The target is the UPF0235 protein A2V68_02350. Its site comprises several strands and an adjoining loop, engaged here by an antibody Fv.

Target sequence: MRIKIKVIPRSDHNRVEKVAESYTVRVTAVPVEGKANKAAIKLLAEHFNVSQSQIRIIQGEKSRYKIIEF

Starting design: VH: QVQLVESGGGVVRPGRSLRLSCAASGFTFSSYWLNWVRQAPGKGLEWVAYIQAGSGDTYYRDSVKGRFTISRDDSKNTLYLQMNSLRTEDTAVYYCARTKPYKDDDNVYNRGLDVWGLGTTVTVSS VL: DIVMTQSPLSLSVTPGEPASISCRSSQSLVLDEGISFLDWYLQKPGHSPQLLIYLASKRDSGVPDRFSGSGSGTEYTLKISRVEAEDVGVYYCMQLFGSVWTFGQGTKLEIK

Co-folded model of the target and the binder:
Amino acid sequence: MRIKIKVIPRSDHNRVEKVAESYTVRVTAVPVEGKANKAAIKLLAEHFNVSQSQIRIIQGEKSRYKIIEF
Amino acid sequence: QVQLVESGGGVVRPGRSLRLSCAASGFTFSSYWLNWVRQAPGKGLEWVAYIQAGSGDTYYRDSVKGRFTISRDDSKNTLYLQMNSLRTEDTAVYYCARTKPYKDDDNVYNRGLDVWGLGTTVTVSS
Amino acid sequence: DIVMTQSPLSLSVTPGEPASISCRSSQSLVLDEGISFLDWYLQKPGHSPQLLIYLASKRDSGVPDRFSGSGSGTEYTLKISRVEAEDVGVYYCMQLFGSVWTFGQGTKLEIK
């Protein structure tokens, strides 16, 4: 499955929300390299009921806009 | 001078193995995604595999998945392609290519195969 | 896999005249914020491929400004405003949107 996401760090709470043809992924984690991504992967795994190891960032690892496959 | 040099091509029978190497120079190898792209005689370009910088995550075209393994050794500035269970349809010139990052404000995307080697020829025939 | 379909597959052009090559994808190549993961390459006879255009519209370093790329979604175009003899070769589009990257079939450009 391939999805587009926008990661919003330093949010008040963790949330995954479908917006048009994309997902907005709000994380409380700070946007320090790696931390926001790990939090986003965890939320996506919970939202889609898959293991975290199945979720791959195929584009935009150092970007708020990412292409994800699982 | 940015350079990629492939080696390890040859003539082999179906079912055998080959290992290709790509020696890189003139850039920070560990910062770039790296690719193998092939071209069968008289045919178009066909992407084979890439390996990400940092994570080392690998991706393959379906027809080689499970048979080919892309890997990198950042200490040697070298990219590899281990090709097992070779088939006649794997006959091609194999190019090494790097993926250049694009930075836009605080976003970084990997795009464009901006540097290519000259290729190494793999012939699989019975 | 995302299928890339080029047209025409062959093109014969008088020097100094324009050329246009189309590339269609089976899926959108657009990430949010209007970034399109579509490249154009030229392979001159006897040479390795060279990057011309990345992210649909951006010229790689050293590429003449007579080359331009445009398009979004599933439709992309490479234009050469005035074809020169050195432009002979095979042009490829490539998508980099998914984890499996795919080229178009190629378009052979020749000089009349």
């Amino acid at each position: 499955m391939r999805i587009k996401i926008k990661v919003i760090p330093r949010s008040d709470h963790n949330r995954v929300e479908k917006v048009a043809e994309s997902y907005t992924v709000r994380v409380t984690a700070v946007p320090v390299e790696g931390k926001a991504n790990k939090a986003a992967i965890k939320l996506l795994a919970e939202h889609f009921n898959v293991s975290q190891s199945q979720i791959r960032i195929i584009q935009g690892e150092k970007s708020r806009y990412k292409i994800i496959e699982f | 001078q940015v350079q990629l040099v492939e080696s390890g091509g040859g003539v082999v029978r179906p079912g055998r193995s080959l290992r290709l190497s790509c020696a890189a120079s003139g850039f920070t190898f560990s910062s770039y995604w790296l690719n193998w792209v092939r071209q069968a005689p008289g045919k178009g370009l066909e992407w084979v595999a890439y390996i990400q910088a940092g994570s080392g995550d690998t991706y393959y075209r379906d027809s080689v998945k499970g048979r080919f393994t892309i890997s990198r050794d950042d200490s040697k500035n070298t990219l590899y392609l281990q090709m097992n269970s070779l088939r006649t349809e794997d006959t091609a010139v194999y190019y090494c290519a790097r993926t250049k990052p694009y930075k836009d404000d605080d976003n970084v995307y990997n795009r464009g195969l901006d540097v290519w080697g000259l290729g190494t020829t793999v012939t699989v025939s019975s | 896999d995302i299928v890339m379909t080029q047209s025409p597959l062959s093109l014969s052009v008088t020097p100094g005249e324009p050329a246009s090559i189309s590339c269609r994808s089976s899926q959108s190549l657009v990430l949010d914020e209007g970034i399109s993961f579509l490249d154009w390459y030229l392979q001159k006879p006897g040479h390795s491929p060279q990057l011309l255009i990345y992210l649909a519209s951006k010229r790689d370093s050293g590429v003449p400004d007579r080359f331009s790329g445009s398009g979004s979604g599933t439709e992309y175009t490479l234009k050469i405003s005035r074809v020169e003899a050195e432009d002979v070769g095979v042009y490829y589009c490539m998508q980099l949107f998914g984890s499996v990257w795919t080229f178009g079939q190629g378009t052979k450009l020749e000089i009349k």

All structures and binding outcomes are computed predictions, not measurements. Numbering is sequential along each chain, and three-letter residues without a chain name belong to the target. Each mutant derives from the template, the best design so far.

## Mutant 1

The replacements are heavy-chain asparagine 110 to valine and light-chain glutamate 33 to aspartate, phenylalanine 97 to valine and serine 99 to asparagine. Originally, the asparagine's backbone hydrogen-bonds Gln59, the phenylalanine contacts Arg2, Lys4 and Ile67, and the serine meets Ile58 and Glu69. The set is predicted to reduce affinity greatly. No reliable pose emerges, possibly because aromatic packing is lost.

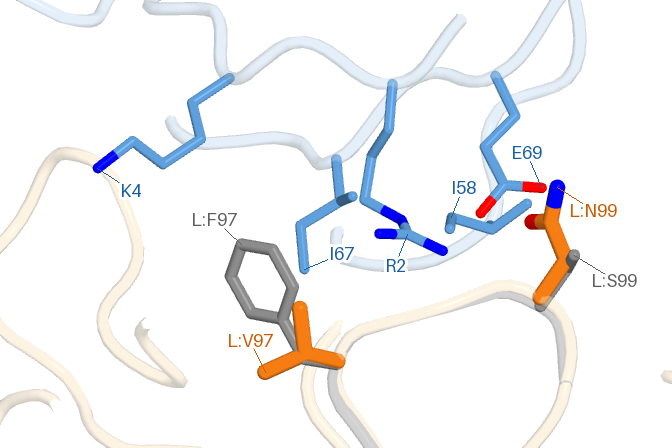
Light-chain Phe97Val and Ser99Asn overlaid on the template pose near Arg2 and Glu69, with old side chains gray, new orange and target residues blue. In every panel, a dashed line is a polar contact in that particular model; the text follows the consensus of the predictions, so the two can differ.

## Mutant 2

Light-chain aspartate 32 to phenylalanine alters a residue lying against Tyr65. The prediction is better binding, and this becomes the template. The new ring also meets Tyr65, probably suiting that aromatic surface better than a carboxylate, while heavy-chain Tyr109 gains a hydrogen bond to the Tyr65 backbone.

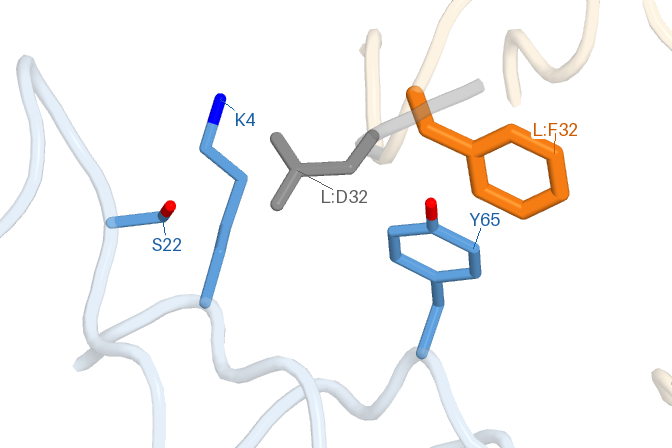
Light-chain Asp32Phe with Lys4, Ser22 and Tyr65.

## Mutant 3

Heavy-chain valine 108 to isoleucine changes a residue that touches Lys62 and hydrogen-bonds Ser63 through its backbone. Modelled affinity holds steady. Both contacts persist, so the extra carbon apparently adds little.

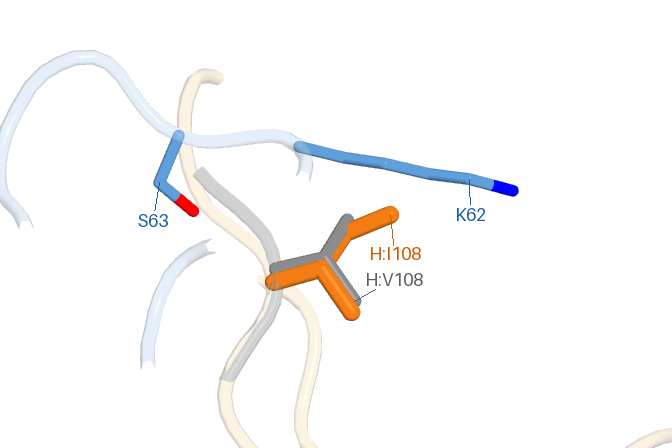
Heavy-chain Val108Ile with Lys62 and Ser63.

## Mutant 4

Light-chain phenylalanine 97 to arginine exchanges the ring against Arg2, Lys4 and Ile67. Predicted binding is severely impaired. The pose becomes uncertain, plausibly because a positive charge now faces basic residues.

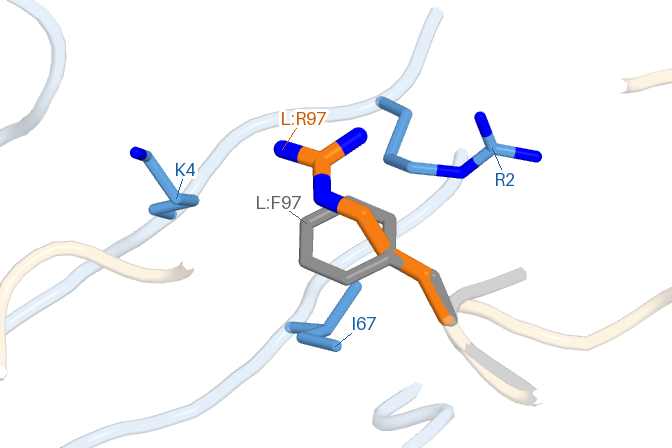
Light-chain Phe97Arg overlaid on the template pose near Arg2, Lys4 and Ile67.

## Mutant 5

Heavy-chain tyrosine 59 to isoleucine accompanies light-chain valine 30 to tyrosine, leucine 31 to phenylalanine and tryptophan 101 to valine. The originals touch, respectively, Arg56 and Ile58; Lys4; Lys4, Tyr65 and Ile67; and, faintly, Gln59. Together the replacements are predicted to reduce affinity sharply. Heavy-chain Ile59 misses Ile58, light-chain Phe31 reaches Lys66, and heavy-chain Trp33 leaves Gln59, suggesting a shifted fit.

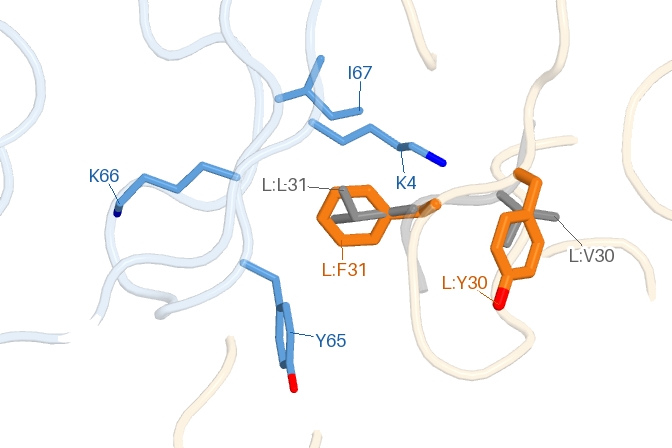
Light-chain Leu31Phe and Val30Tyr with Lys4, Tyr65 and Lys66.

## Mutant 6

Heavy-chain aspartate 106 to asparagine neutralizes a residue grazing Lys62, Ser63 and Arg64. The computed verdict is little difference. The amide brushes only Lys62 and Ser63, consistent with a peripheral role.

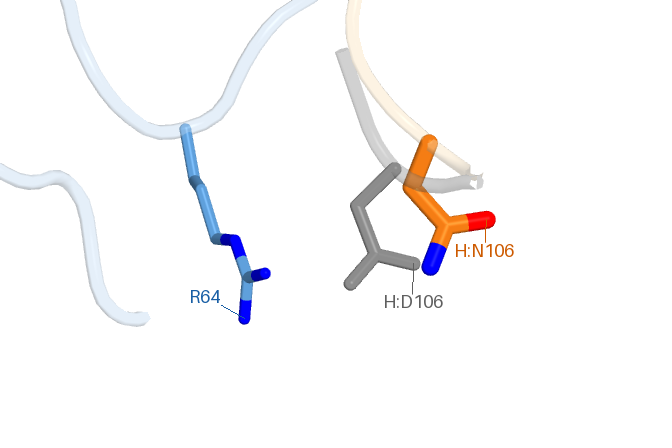
Heavy-chain Asp106Asn with Arg64.

## Mutant 7

Heavy-chain tyrosine 109 to threonine alters a residue that covers Gly60 and Ser63 and hydrogen-bonds the Tyr65 backbone. Through this replacement, predicted affinity falls steeply. No dependable pose results; threonine is probably too short to cover the loop.

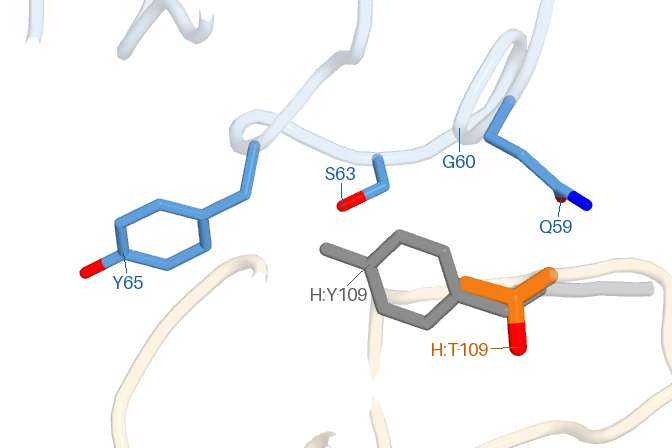
Heavy-chain Tyr109Thr with Gly60, Ser63 and Tyr65.

## Mutant 8

The heavy-chain replacements are asparagine 107 to aspartate, valine 108 to glutamate, tyrosine 109 to phenylalanine and arginine 111 to valine. The arginine has no stable target partner, while the others contact Gly60 and Lys62 through Tyr65. Predicted binding is greatly improved, and all four enter the template.

Heavy-chain Asp107 adds a salt bridge to Arg64 and a hydrogen bond to Ser63. Heavy-chain Glu108 pairs backbones with Lys62, heavy-chain Phe109 still covers Gly60 and Ser63, and heavy-chain Val111 grazes Gln59. A more negative binder loop probably complements this basic stretch, although no replacement can be credited alone.

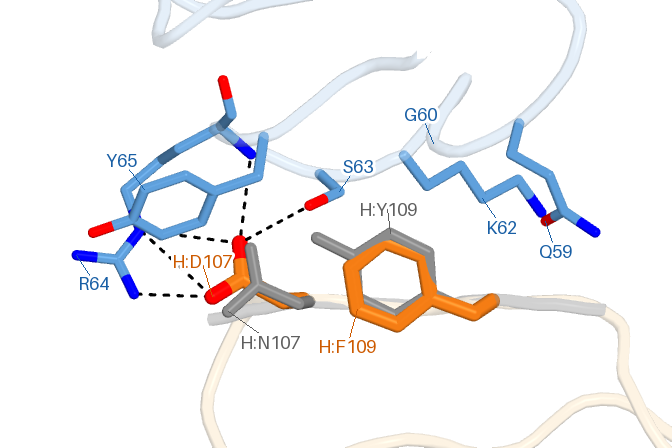
Heavy-chain Asn107Asp and Tyr109Phe with Gly60, Ser63 and Arg64.

## Mutant 9

Light-chain serine 99 to alanine removes a hydroxyl bonded to Glu69. This is predicted to preserve affinity. Alanine retains the Ile58 contact and the backbone bond to Glu69, so the hydroxyl appears dispensable.

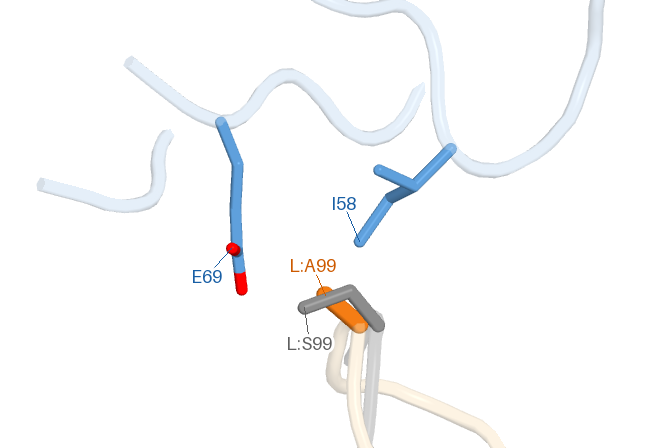
Light-chain Ser99Ala with Ile58 and Glu69.

## Mutant 10

Heavy-chain tyrosine 59 to aspartate exchanges a ring resting on Ile58. The prediction is similar binding. A new salt bridge to Arg56 may offset lost contacts with Ile58 and Gln59.

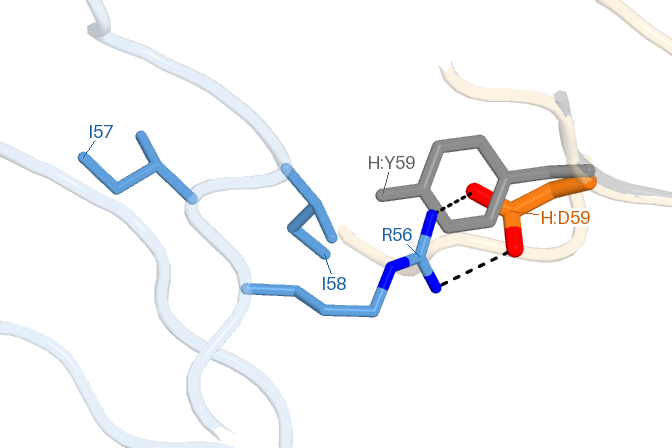
Heavy-chain Tyr59Asp with Arg56 and Ile58.

## Mutant 11

Light-chain leucine 31 to tryptophan enlarges a side chain among Lys4, Tyr65 and Ile67. Modelled affinity falls markedly. Tryptophan trades packing against Lys4 for Lys66, though its backbone bonds Lys4, and heavy-chain Phe109 leaves Gly60. The bulk likely displaces the neighbouring interface.

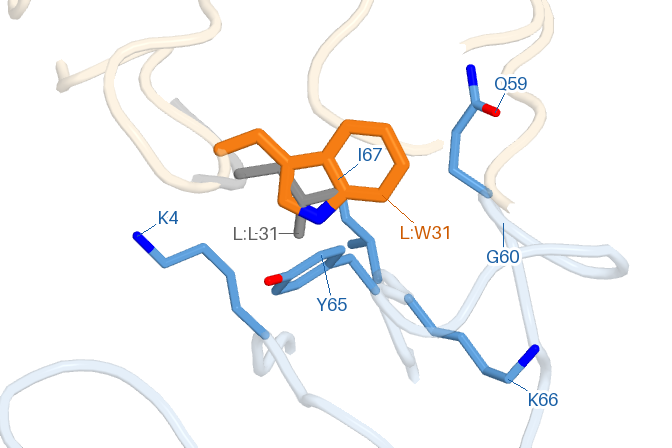
Light-chain Leu31Trp with Lys4, Tyr65, Lys66 and Ile67.

## Mutant 12

Heavy-chain tryptophan 33 to tyrosine, glutamine 52 to tyrosine and asparagine 110 to leucine join light-chain phenylalanine 37 to tyrosine. The glutamine hydrogen-bonds the Ile58 backbone; the other originals contact Gln59. Predicted binding is strongly impaired. Despite new bonds elsewhere, heavy-chain Tyr33 leaves Gln59 and heavy-chain Leu110 merely grazes it, suggesting that enclosing Gln59 matters.

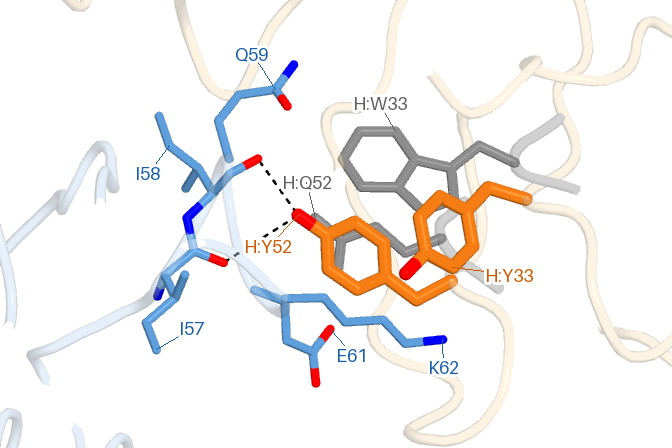
Heavy-chain Gln52Tyr and Trp33Tyr with Ile58, Gln59 and Glu61.

## Mutant 13

Heavy-chain tyrosine 50 to asparagine, tyrosine 59 to phenylalanine and phenylalanine 109 to tyrosine accompany light-chain glycine 98 to arginine. Both original tyrosines border Ile58, the phenylalanine covers Gly60 and Ser63, and the glycine skims Arg2, Ile58 and Glu69. The combination is predicted to reduce affinity greatly. Light-chain Arg98 forms a salt bridge with Glu69 but presses against Arg2, and light-chain contacts with Lys4 and Ile67 thin out. Repulsion and crowding may contribute.

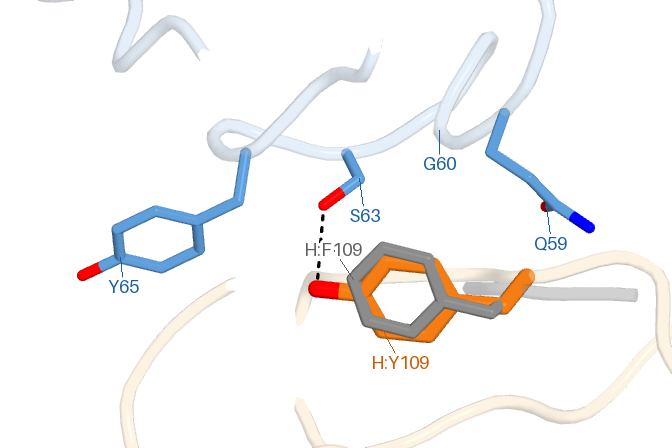
Heavy-chain Phe109Tyr with Gly60 and Ser63.

## Mutant 14

Heavy-chain glycine 54 to lysine and phenylalanine 109 to tyrosine join light-chain phenylalanine 32 to aspartate and serine 99 to alanine. The glycine lacks stable contacts; the others touch Gly60 and Ser63, Tyr65, and Ile58 and Glu69, respectively. The prediction is much weaker binding. Light-chain Asp32 gains a Lys4 salt bridge and a Ser22 hydrogen bond, and heavy-chain Tyr109 bonds Ser63. These gains leave the decline unexplained, though losing the ring against Tyr65 may contribute.

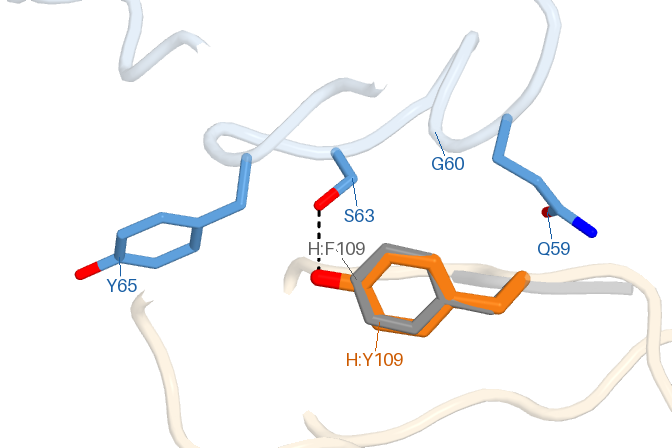
Heavy-chain Phe109Tyr with Gly60, Ser63 and Tyr65.

## Mutant 15

Heavy-chain tyrosine 50 to methionine changes a residue just reaching Ile58. Computed affinity holds steady. Methionine makes no lasting contact, suggesting the ring contributes little directly.

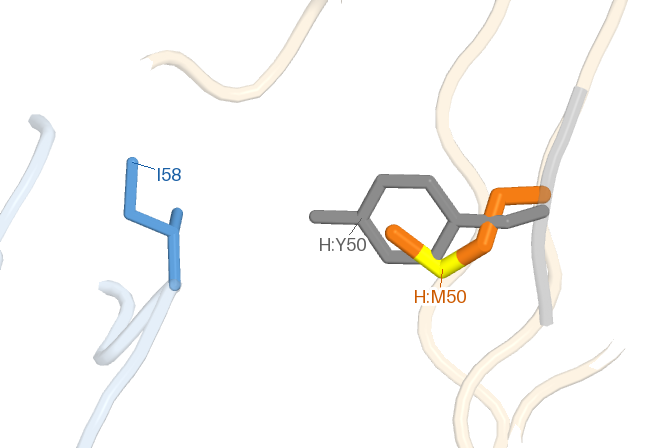
Heavy-chain Tyr50Met with Ile58.

## Mutant 16

Heavy-chain phenylalanine 109 to tryptophan and valine 111 to tyrosine accompany light-chain phenylalanine 97 to valine and serine 99 to histidine. The heavy-chain originals border Gln59, Gly60 and Ser63; the light-chain pair contacts Arg2, Lys4, Ile58, Ile67 and Glu69. Modelled binding is severely impaired. The pose is unresolved, as in the earlier mutants lacking light-chain Phe97, although added bulk elsewhere may share the blame.

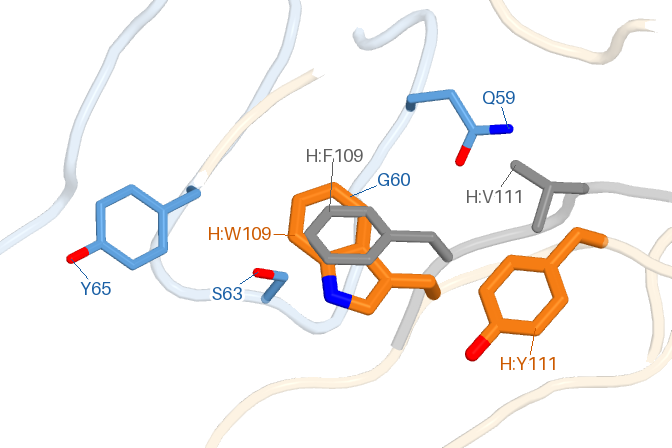
Heavy-chain Phe109Trp and Val111Tyr with Gln59, Gly60 and Ser63.

## Mutant 17

Heavy-chain leucine 34 to methionine, glutamate 108 to aspartate and valine 111 to arginine join light-chain aspartate 60 to alanine. Of the originals, the glutamate engages Lys62 and the valine brushes Gln59. The set is predicted to reduce affinity sharply. None of the new residues holds a target contact, and heavy-chain Asp107 releases Ser63. The shorter acid or restored positive charge may unsettle the loop.

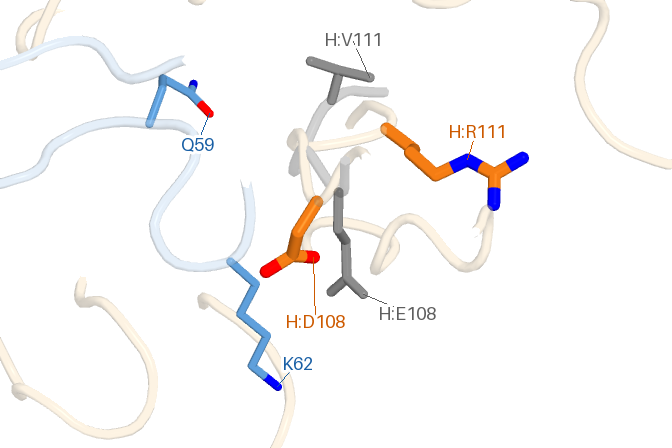
Heavy-chain Glu108Asp and Val111Arg with Gln59 and Lys62.

## Mutant 18

Heavy-chain aspartate 107 to asparagine neutralizes a partner of Ser63 and Arg64. The computed verdict is little change. Asparagine retains only packing against Ser63, but heavy-chain Asp106 takes over the Arg64 salt bridge, probably compensating.

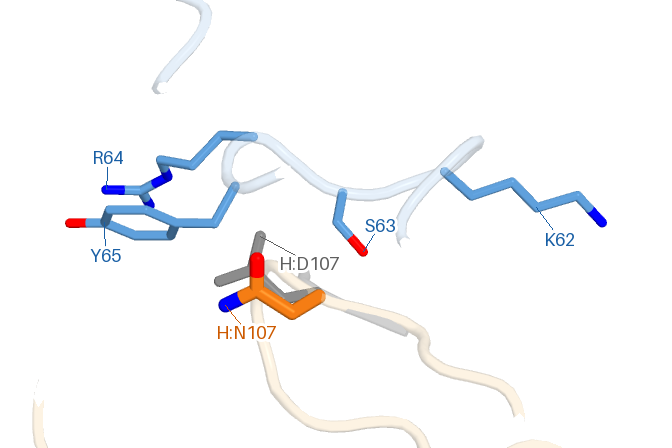
Heavy-chain Asp107Asn with Ser63 and Arg64.

## What the predictions favor

Mutant 8 is the best design overall, with a confidently modelled interface and far stronger predicted binding than the start. It carries light-chain Phe32 and the heavy-chain set Asp107, Glu108, Phe109 and Val111.

Final design: VH: QVQLVESGGGVVRPGRSLRLSCAASGFTFSSYWLNWVRQAPGKGLEWVAYIQAGSGDTYYRDSVKGRFTISRDDSKNTLYLQMNSLRTEDTAVYYCARTKPYKDDDDEFNVGLDVWGLGTTVTVSS VL: DIVMTQSPLSLSVTPGEPASISCRSSQSLVLFEGISFLDWYLQKPGHSPQLLIYLASKRDSGVPDRFSGSGSGTEYTLKISRVEAEDVGVYYCMQLFGSVWTFGQGTKLEIK

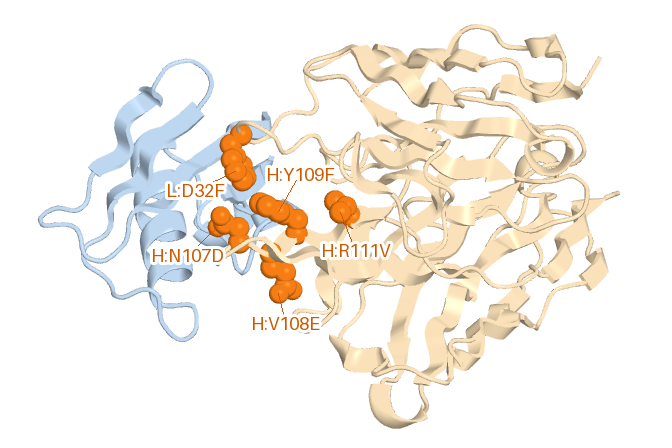
The final complex, with target pale blue, binder pale orange and side chains differing from the start as orange spheres.

Against the strands, the predictions favor hydrophobic light-chain residues: phenylalanine at 97 over Arg2, Lys4 and Ile67, leucine at 31, and phenylalanine at 32 against Tyr65. Against the target loop, they favor an aromatic ring at heavy-chain position 109 within an acidic segment, apparently with glutamate at 108, uncharged valine at 111 and an aspartate within reach of Arg64. Heavy-chain positions 50 and 59 and light-chain position 99 tolerate the single replacements tried.

The predictions disfavor arginine near Arg2, large rings at light-chain position 31 and a small side chain at heavy-chain position 109. They also argue against remodelling several partners of Gln59 at once.